The starting design is a 68-residue minibinder that lies along an exposed strand and a neighbouring helix of its target, the probable porphobilinogen deaminase of Methanocella arvoryzae.

Target: MRIGTRGSKLALAQAEKVRRLLKEQGVEATITVIKTSGDVQKDSPLYMMKGYGAFVREIDDLLLKNEVDLAVHSLKDIPTVRPENLVTAAVLKRESALDVAVIRNAERLADLPEGAVVGTSSTRRAAMIYRHYPGLVTKDIRGNVDTRLRKLRDGEYDAILLAEAGLIRLGLDLKVERLDPYNFVPAANQGVIAIVARQGTPEAEVVKELNDETTWIETRVERIIAAGLDGGCVVPMGVYATRVGDEIDVIGEVLSLDGRQQVRVRETIPVAGCEEHAKQVSEKLVLAGGLKLAEEARKELDR

Starting binder: MISEERFRRAEEIFQKRLDELKDEYDPDDLENYTVEVDDDNTLYYDTPVFILFFDLNTGEYKIREKRR

Folding the sequences together gives this model.
């Protein structure tokens, strides 16, 4: 069984975790490293699909062409609109949904001096920095986790923001500030490894045994809520669902790009019928002004 | 169930209160706010200068002024 992945340390660590879990189920798998090409595959059915990032598109292309059997992705990077013959066959147990700050010369973001530079290219993270830390500024940062950590060490930034799950998977023992998910709401599906397969294949059926039902439910609730706000946009939006027994604690929010306006919904919903309840949470977020705020953000970005 | 009319009414009350205060406060204070629906179906608009609490179940509301 062939697992397609990127060559980054994080992607390899995630693919290796899947391979190890498959081996525990008696399934042998190999990791096929896909080197990112400079060329866009214009003949791919994925080329024009909204919300597809270049890396997810390239790996899913190989899956469609039957050149790999499985693709391992971060669930948050998988678009809501997909080819019908690709399916998320399993999600692994969520280790952490949290954002963390790695800070060069302080313990907390609040201890940084006015004008200190936080590295992030995420509109969500930037807006939350502006709202919760108005003296700080953000600056775009590019590269994989290890590249971003190097840029921090080299003094290009005073702090950077990362998903905690990425540090856990890389086995990095770094001093971090864990950001409270109530105030610094994670991106929908953050911290979740997804296994994608061609629908109806033996590979898809085998992989279902790796699925974590609690994580599946939590991420499904998050995805439904995000979709109600046009989840294919780069809008500053966080959605976080946590199952406790037969209930799910949910928080959803939208921010203006500058972080000055915030629309939120907090609710506990039952696991039973959770998809319908998630739609109602999404509707409340819309009616409270979340969609209007999202639309204003889209217009500003399109200028 | 969700009452779209009550959400609209709450927003109207909020905007009216903002309009009443626009000559008394810094625009930065009036344009910096949170709108939240909590687990009890209370919709609130929290600004640096006031909080509007709107009960989505009853349509009743209260405005609490804050210190400058």
């Amino acid at each position: 069984m062939r697992i397609g992945t990127r060559g980054s340390k994080l992607a390899l660590a995630q693919a290796e975790k899947v391979r190890r879990l498959l081996k525990e189920q008696g399934v042998e798998a190999t990791i096929t490293v896909i080197k990112t090409s400079g060329d866009v595959q214009k003949d791919s059915p994925l080329y024009m699909m909204k919300g597809y990032g270049a890396f997810v598109r390239e790996i899913d292309d190989l899956l469609l062409k039957n050149e790999v059997d499985l693709a391992v992705h971060s669930l948050k990077d998988i678009p809501t609109v997909r080819p019908e013959n690709l399916v998320t066959a399993a999600v692994l147990k969520r280790e952490s949904a949290l954002d963390v700050a790695v800070i060069r010369n302080a313990e907390r973001l609040a201890d940084l001096p006015e004008g200190a530079v936080v590295g992030t290219s995420s509109t969500r993270r930037a807006a939350m920095i502006y709202r919760h830390y108005p003296g700080l500024v953000t600056k775009d940062i590019r590269g994989n986790v290890d590249t971003r950590l190097r840029k921090l060490r080299d003094g290009e930034y005073d702090a950077i923001l990362l998903a905690e799950a990425g540090l856990i998977r890389l086995g990095l023992d770094l001093k971090v500030e864990r950001l409270d998910p109530y105030n610094f709401v994670p991106a929908a599906n953050q911290g979740v490894i997804a296994i994608v397969a061609r629908q109806g294949t033996p590979e898809a059926e085998v992989v279902k045994e790796l699925n974590d039902e609690t994580t599946w439910i939590e991420t499904r609730v998050e995805r439904i809520i995000a979709a109600g706000l046009d989840g294919g946009c780069v809008v500053p939006m966080g959605v976080y669902a946590t199952r406790v027994g037969d209930e799910i604690d949910v928080i959803g929010e939208v921010l203006s790009l500058d972080g000055r306006q915030q629309v939120r919904v907090r609710e506990t919903i039952p696991v039973a019928g959770c998809e319908e309840h998630a739609k109602q949470v999404s509707e409340k977020l819309v009616l409270a002004g979340g969609l209007k705020l999202a639309e204003e953000a889209r217009k500003e970005l399109d200028r | 169930m969700i009452s779209e009319e009550r959400f609209r009414r709450a927003e109207e009350i909020f905007q009216k209160r903002l309009d009443e205060l626009k000559d008394e406060y810094d625009p930065d204070d009036l344009e910096n706010y949170t709108v939240e629906v909590d687990d009890d179906n209370t919709l609130y608009y929290d600004t640096p200068v006031f909080i509007l609490f709107f009960d989505l179940n009853t349509g009743e509301y209260k405005i609490r002024e804050k210190r400058r």

All structures and outcomes here are computed predictions, not laboratory measurements. Residues numbered above 68 always belong to the target, and the rest to the binder.

The binder's first strand pairs with the target's through backbone hydrogen bonds, running from Y33, V35, V37 and the loop residue D39 to R260, Q262, R264 and R266. Alongside, N32 and T34 hydrogen-bond to R131, and E36 forms a salt bridge with R264. I2, E4 and F7 cover the target helix from Q280 to A288, while N41 hydrogen-bonds to K284 and E11 pairs with K292. This design is our first lead.

## Round 1

We change F to H at position 7, D to E at 28 and D to E at 39. F7 rests against K284, L287 and A288, D28 grazes R260, and D39 contacts R266, E267 and T268.

Together, these changes are a predicted setback for binding. H7 loses K284, E39 loses the backbone bond to R266, and I2 leaves Q280 and E283. A smaller, more polar ring may cover the helix less well, though the changes cannot be separated here.

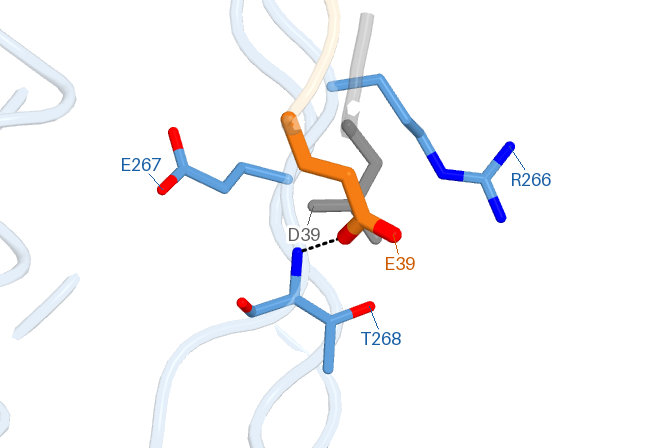
D to E at position 39 beside R266, E267 and T268, with the old side chain gray, the new one orange and target residues blue. In every panel, a dashed line is a polar contact in that particular model; the discussion ignores those that don't recur across predictions.

## Round 2

Next come E to D at position 31 and V to E at 37. E31 only brushes R260 and Q261, whereas V37 sits in the paired strand against V265.

This variant is predicted to be a far weaker binder. It cannot be placed reliably on the target, so there are no new contacts to read. Burying a charge against hydrophobic V265 is a plausible cause.

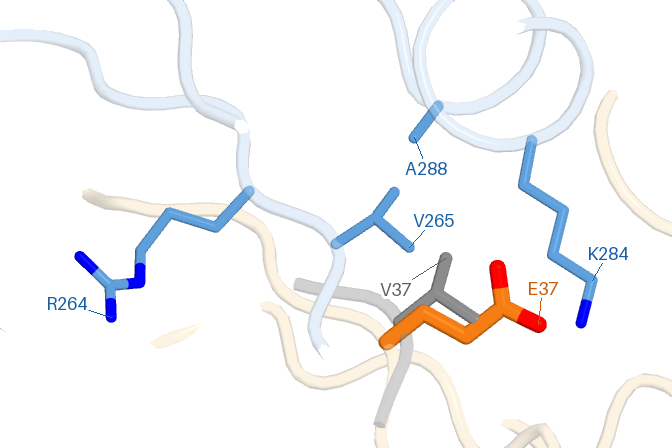
V to E at position 37, laid onto the earlier pose, with R264, V265, K284 and A288.

## Round 3

D to E at position 28, in the second helix, now appears alone. The aspartate hardly reaches R260.

The computed verdict is a gain, and this becomes the current lead. The backbone of E28 hydrogen-bonds to R260, and Y33 adds a bond to Q261. Since the charge is unchanged, the longer side chain may help by letting this segment settle differently.

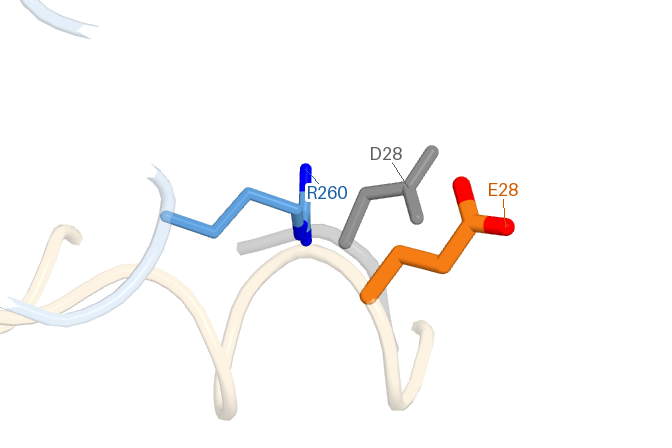
D to E at position 28, with target R260.

## Round 4

The changes are E to M at position 31, E to D at 36 and D to E at 39. E31 bonds through its backbone to Q261, E36 pairs with R264, and D39 holds the backbone of R266.

Next to the current lead, the variant is expected to bind far worse. M31 keeps its bond, but D36 loses the salt bridge and E39 the bond to R266. E28 trades its backbone bond to R260 for a salt bridge. Aspartate at 36 is probably too short to pair well with R264, though its share of the loss is unknown.

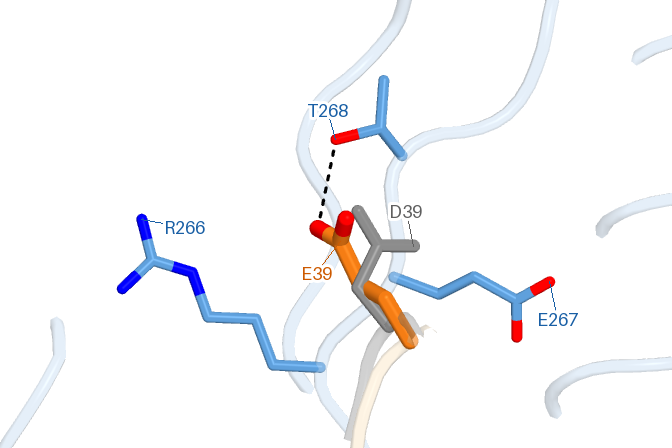
D to E at position 39, with R266, E267 and T268.

## Round 5

Three changes fall on the first strand: Y to R at position 33, E to S at 36 and D to N at 38. Y33 engages R260 through Q262, E36 pairs with R264, and D38 skims R266.

Modelled with the target, this appears to be a weaker binder. R33 and N38 keep the old contacts, while S36 touches R264 without a salt bridge. Removing two acids and adding a base likely suits this arginine-rich surface poorly.

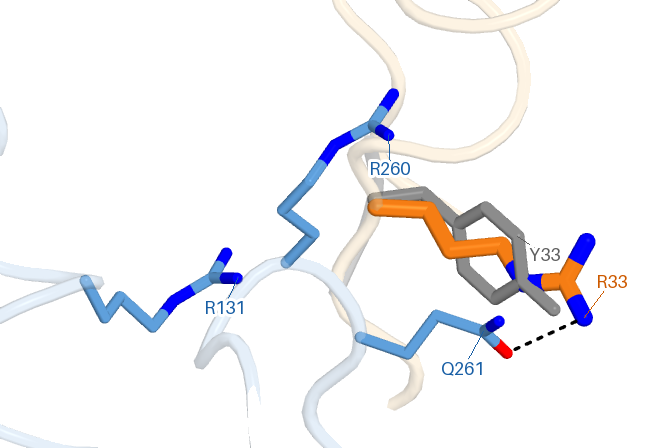
Y to R at position 33, with R131, R260 and Q261.

## Round 6

The loops flanking that strand receive N to R at position 32 and D to P at 39. N32 hydrogen-bonds to R131, and D39 contacts R266 through T268.

Predicted binding is stronger, and both changes join the current lead. R32 bonds to the backbone of R131, despite their like charges, and lies against R260. P39 gives up its hydrogen bonds and rests on R266. Meanwhile Y33 gains a bond to R131, and E36 a second salt bridge, to R266. Proline may stiffen the loop helpfully, but either change could be responsible.

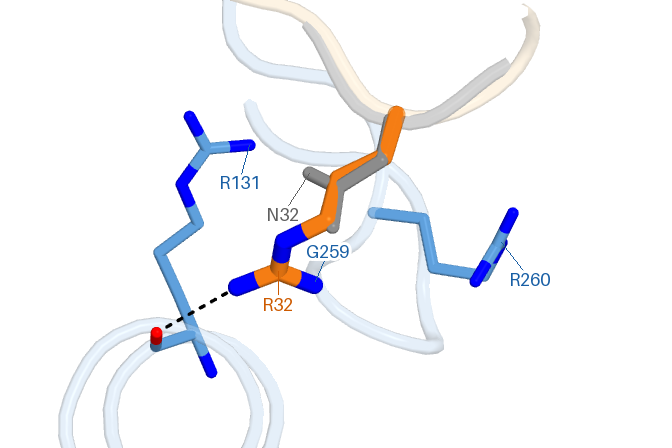
N to R at position 32, with R131, G259 and R260.

## Round 7

Consider M to H at position 1, E to R at 11 and V to I at 37. Neither M1 nor E11 has a lasting contact in the current lead, and V37 meets V265.

In this binder, the combination is a predicted setback. H1 stays free, R11 grazes L287, I37 extends to K284, and V35 picks up V263. The added contacts do not explain the loss, although isoleucine may crowd its site.

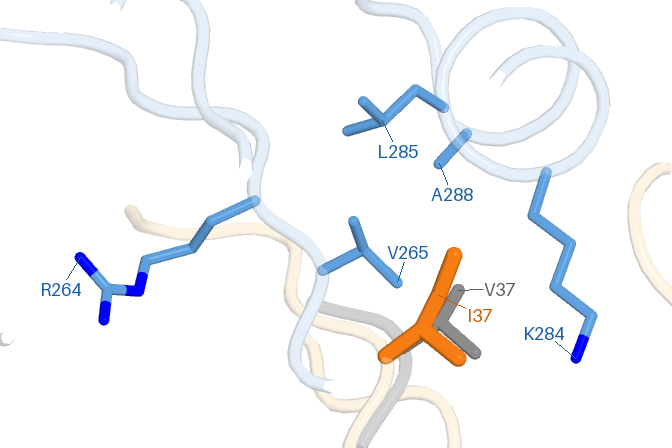
V to I at position 37, with V265, K284, L285 and A288.

## Round 8

Here E to K at position 36 accompanies V to I at 37. E36 bridges R264 and R266, and V37 bonds to the backbones of both.

The variant is modelled as much the weaker binder. Both salt bridges vanish, I37 touches K284 but loses its bond to R266, and R32 releases R131. A lysine facing two arginines is probably repelled, and the extra bulk at 37 may add strain.

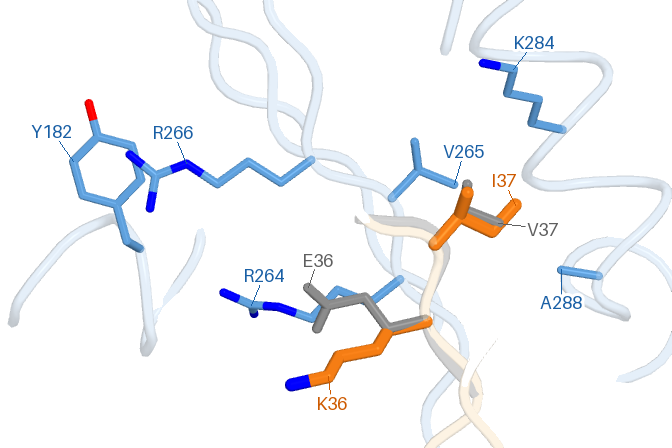
E to K at position 36 and V to I at 37, with R264, V265, R266 and K284.

## Round 9

The single change is R to K at position 67, a tail residue with no persistent target contact.

The computed verdict is neutral, and the current lead keeps R67. Lysine makes no lasting contact either, so preserving the charge away from the interface presumably alters little.

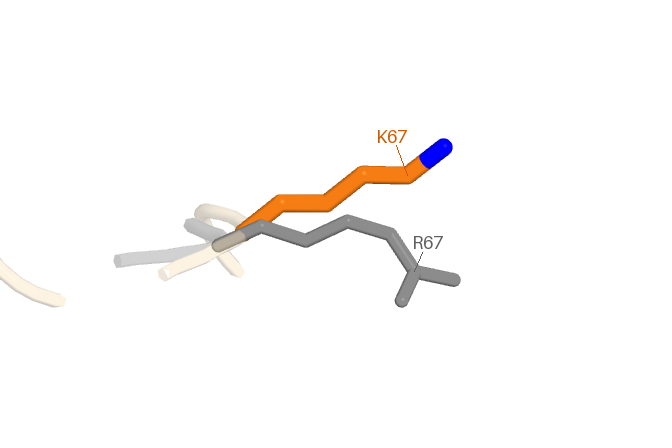
R to K at position 67, with no target residue near enough to draw.

## Round 10

We change I to Y at position 2 and P to E at 39. I2 lies across Q280, E283 and K284, and P39 against R266.

Compared with the current lead, this variant is predicted to bind worse. Y2 retains only K284, suggesting that a flat ring fits less well than a branched chain. E39 restores the backbone bond to R266 and contacts E267 and T268, yet E36 loses R266. That salt bridge may therefore depend on how residue 39 shapes the loop.

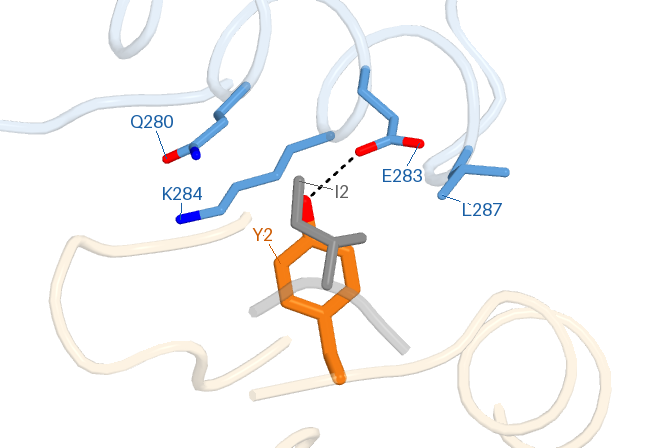
I to Y at position 2, with Q280, E283, K284 and L287.

## Round 11

Now take E to W at position 31 and R to W at 32. E31 lightly brushes R260 and Q261, while R32 bonds to R131 and leans on R260.

In the modelled complex, this looks like a weaker binder. W31 meets Q261, and W32 meets R131 and R260, but the hydrogen bonds from positions 32 and 28 disappear. On this polar patch, aromatic bulk seems a poor substitute for them.

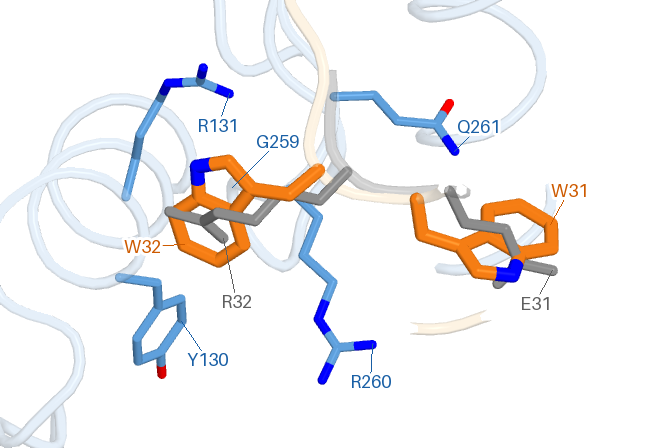
E to W at position 31 and R to W at 32, with R131, R260 and Q261.

## Round 12

The changes are E to P at position 4, Y to F at 25 and E to Q at 65. E4, early in the first helix, touches L287 and sits near the like-charged E283. Y25 and E65 have no stable target contact.

Binding is predicted to be stronger, and all three enter the current lead. P4 keeps L287 without the charge conflict, and proline is generally tolerated at a helix's start. F25 and Q65 remain off the interface. Relief of repulsion is the simplest reading, though the other two changes may contribute.

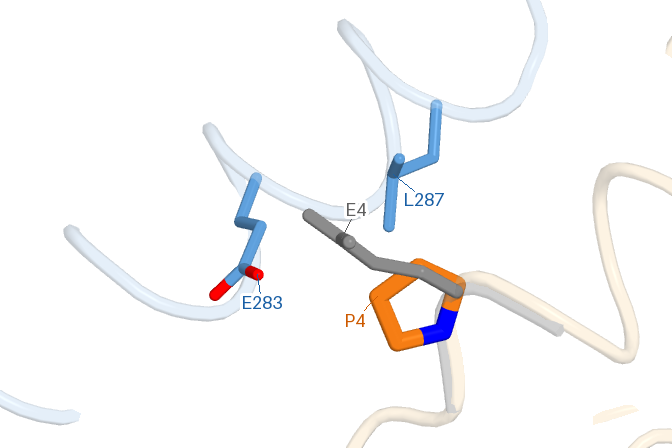
E to P at position 4, with E283 and L287.

## Round 13

Next are F to Y at position 7, D to G at 29 and E to D at 36. F7 covers K284, L287 and A288, D29 has no regular partner, and E36 bridges R264 and R266.

This set is a setback for modelled binding. Y7 keeps the same neighbours, G29 stays free, and D36 retains only the R266 salt bridge. New contacts from E28 to R260 and V35 to V263 do not compensate. The shorter acid is again suspect, but glycine could also loosen the second helix.

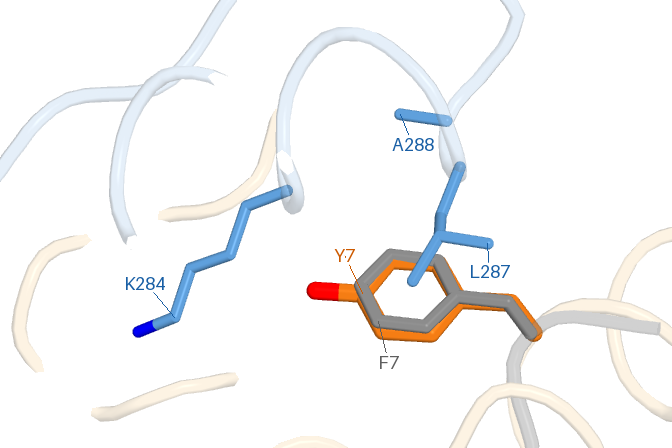
F to Y at position 7, with K284, L287 and A288.

## Round 14

We change E to D at position 28, T to L at 34 and P to W at 39. E28 bonds to R260, T34 hydrogen-bonds to R131 and Q262, and P39 touches R266.

The variant is expected to be the weaker binder. D28 adds a salt bridge to R260, and W39 bonds to the R266 backbone and reaches E267. L34 lies against Q262 and R264 but loses both of threonine's hydrogen bonds. The missing hydroxyl may matter, as may undoing round 3.

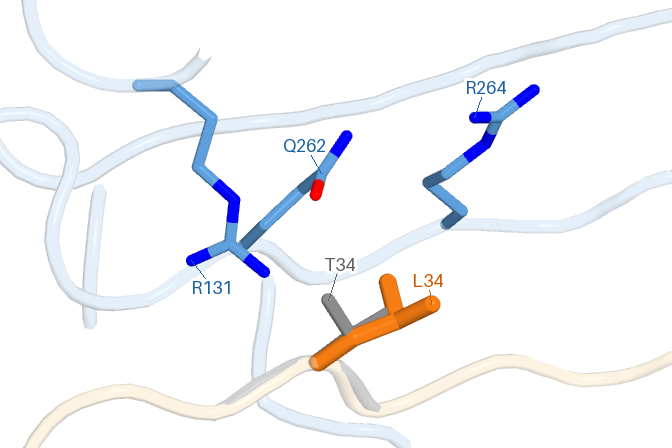
T to L at position 34, with R131, Q262 and R264.

## Round 15

V to I at position 37 is tried alone. The valine rests on V265 and pairs with the backbones of R264 and R266.

The computed verdict is a large loss. I37 keeps those contacts and adds K284 and A288, but I2 comes away from Q280 and E283. One extra carbon seems to wedge against the target helix and disturb the fit nearby, so the same change may have hurt in rounds 7 and 8.

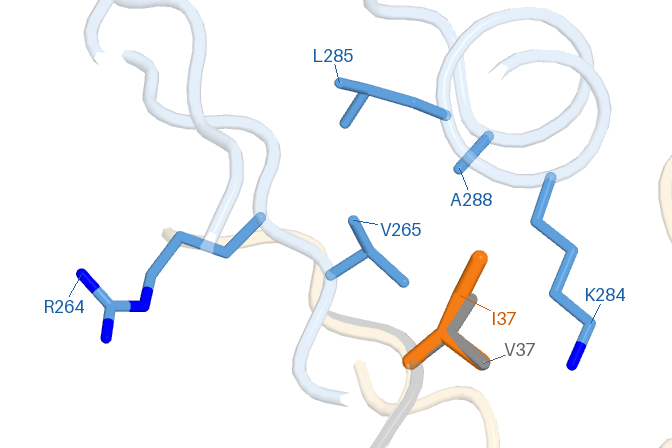
V to I at position 37, with R264, V265, K284, L285 and A288.

## Round 16

E to R at position 11, in the first helix, is also tried alone. E11 has no dependable contact in the current lead.

The variant is predicted to bind about equally well, and E11 stays. R11 just grazes L287, while E28 and E31 gain salt bridges to R260 with no evident benefit. Position 11 appears too peripheral for its charge to matter much.

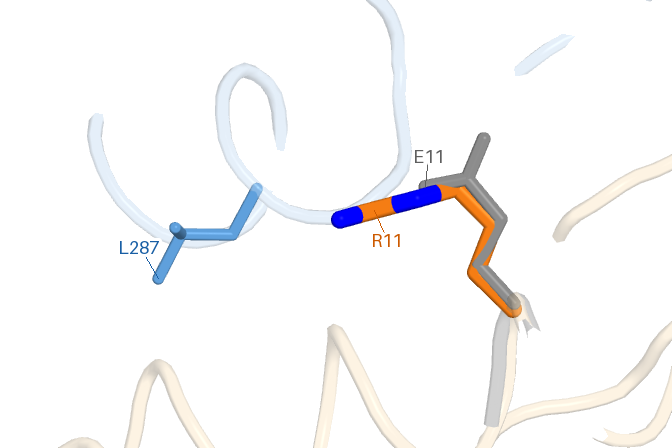
E to R at position 11, with target L287.

## Round 17

The changes are I to M at position 2, P to H at 4 and N to A at 41. I2 spans Q280, E283 and K284, P4 touches L287, and N41, on the second strand, hydrogen-bonds to K284.

As modelled, this seems a weaker binder. H4 still meets L287, but neither M2 nor A41 holds a contact. Losing two grips on the target helix is the likely cause.

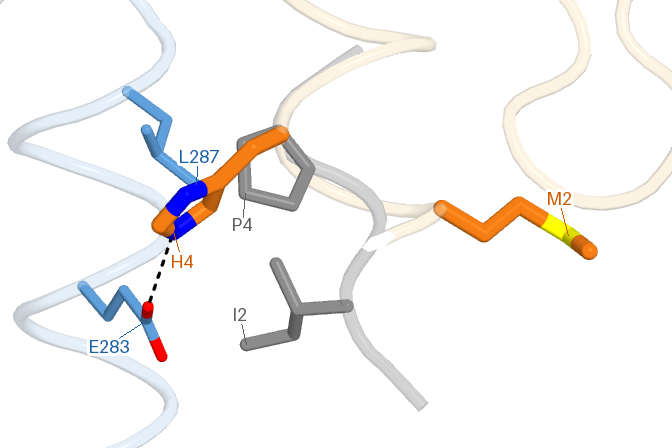
I to M at position 2 and P to H at 4, with the old binder laid onto the new pose beside E283 and L287.

## What the target wants

The best design is the lead from round 12, carrying P4, F25, E28, R32, P39 and Q65. It is predicted to bind far better than the start, and its interface is modelled with confidence.

Final binder: MISPERFRRAEEIFQKRLDELKDEFDPEDLERYTVEVDPDNTLYYDTPVFILFFDLNTGEYKIRQKRR

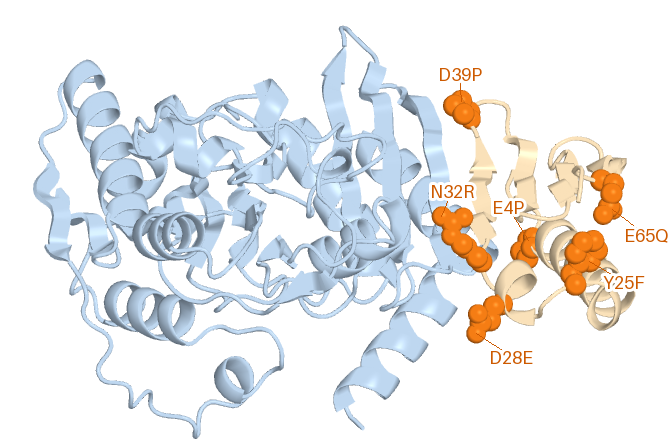
The final complex, with the target pale blue, the binder pale orange and side chains that differ from the start as orange spheres.

The predictions favor a strand that pairs with the target's backbone through positions 33, 35 and 37. Valine suits 37, where even isoleucine is costly and the variant with glutamate fares very poorly. Grouped changes point to a hydrogen-bonding threonine at 34 and a glutamate at 36, long enough to reach both R264 and R266. Every variant with a shorter, neutral or positive residue at 36 does worse.

Around the strand, the predictions favor glutamate at 28, and arginine at 32 together with proline at 39. Paired tryptophans at 31 and 32 look best avoided. Against the target helix, they favor branched, hydrophobic I2, aromatic F7, hydrogen-bonding N41, and proline rather than an acid at 4, near E283. Throughout, fitting size and charge to the site appears to count for more than simply adding contacts.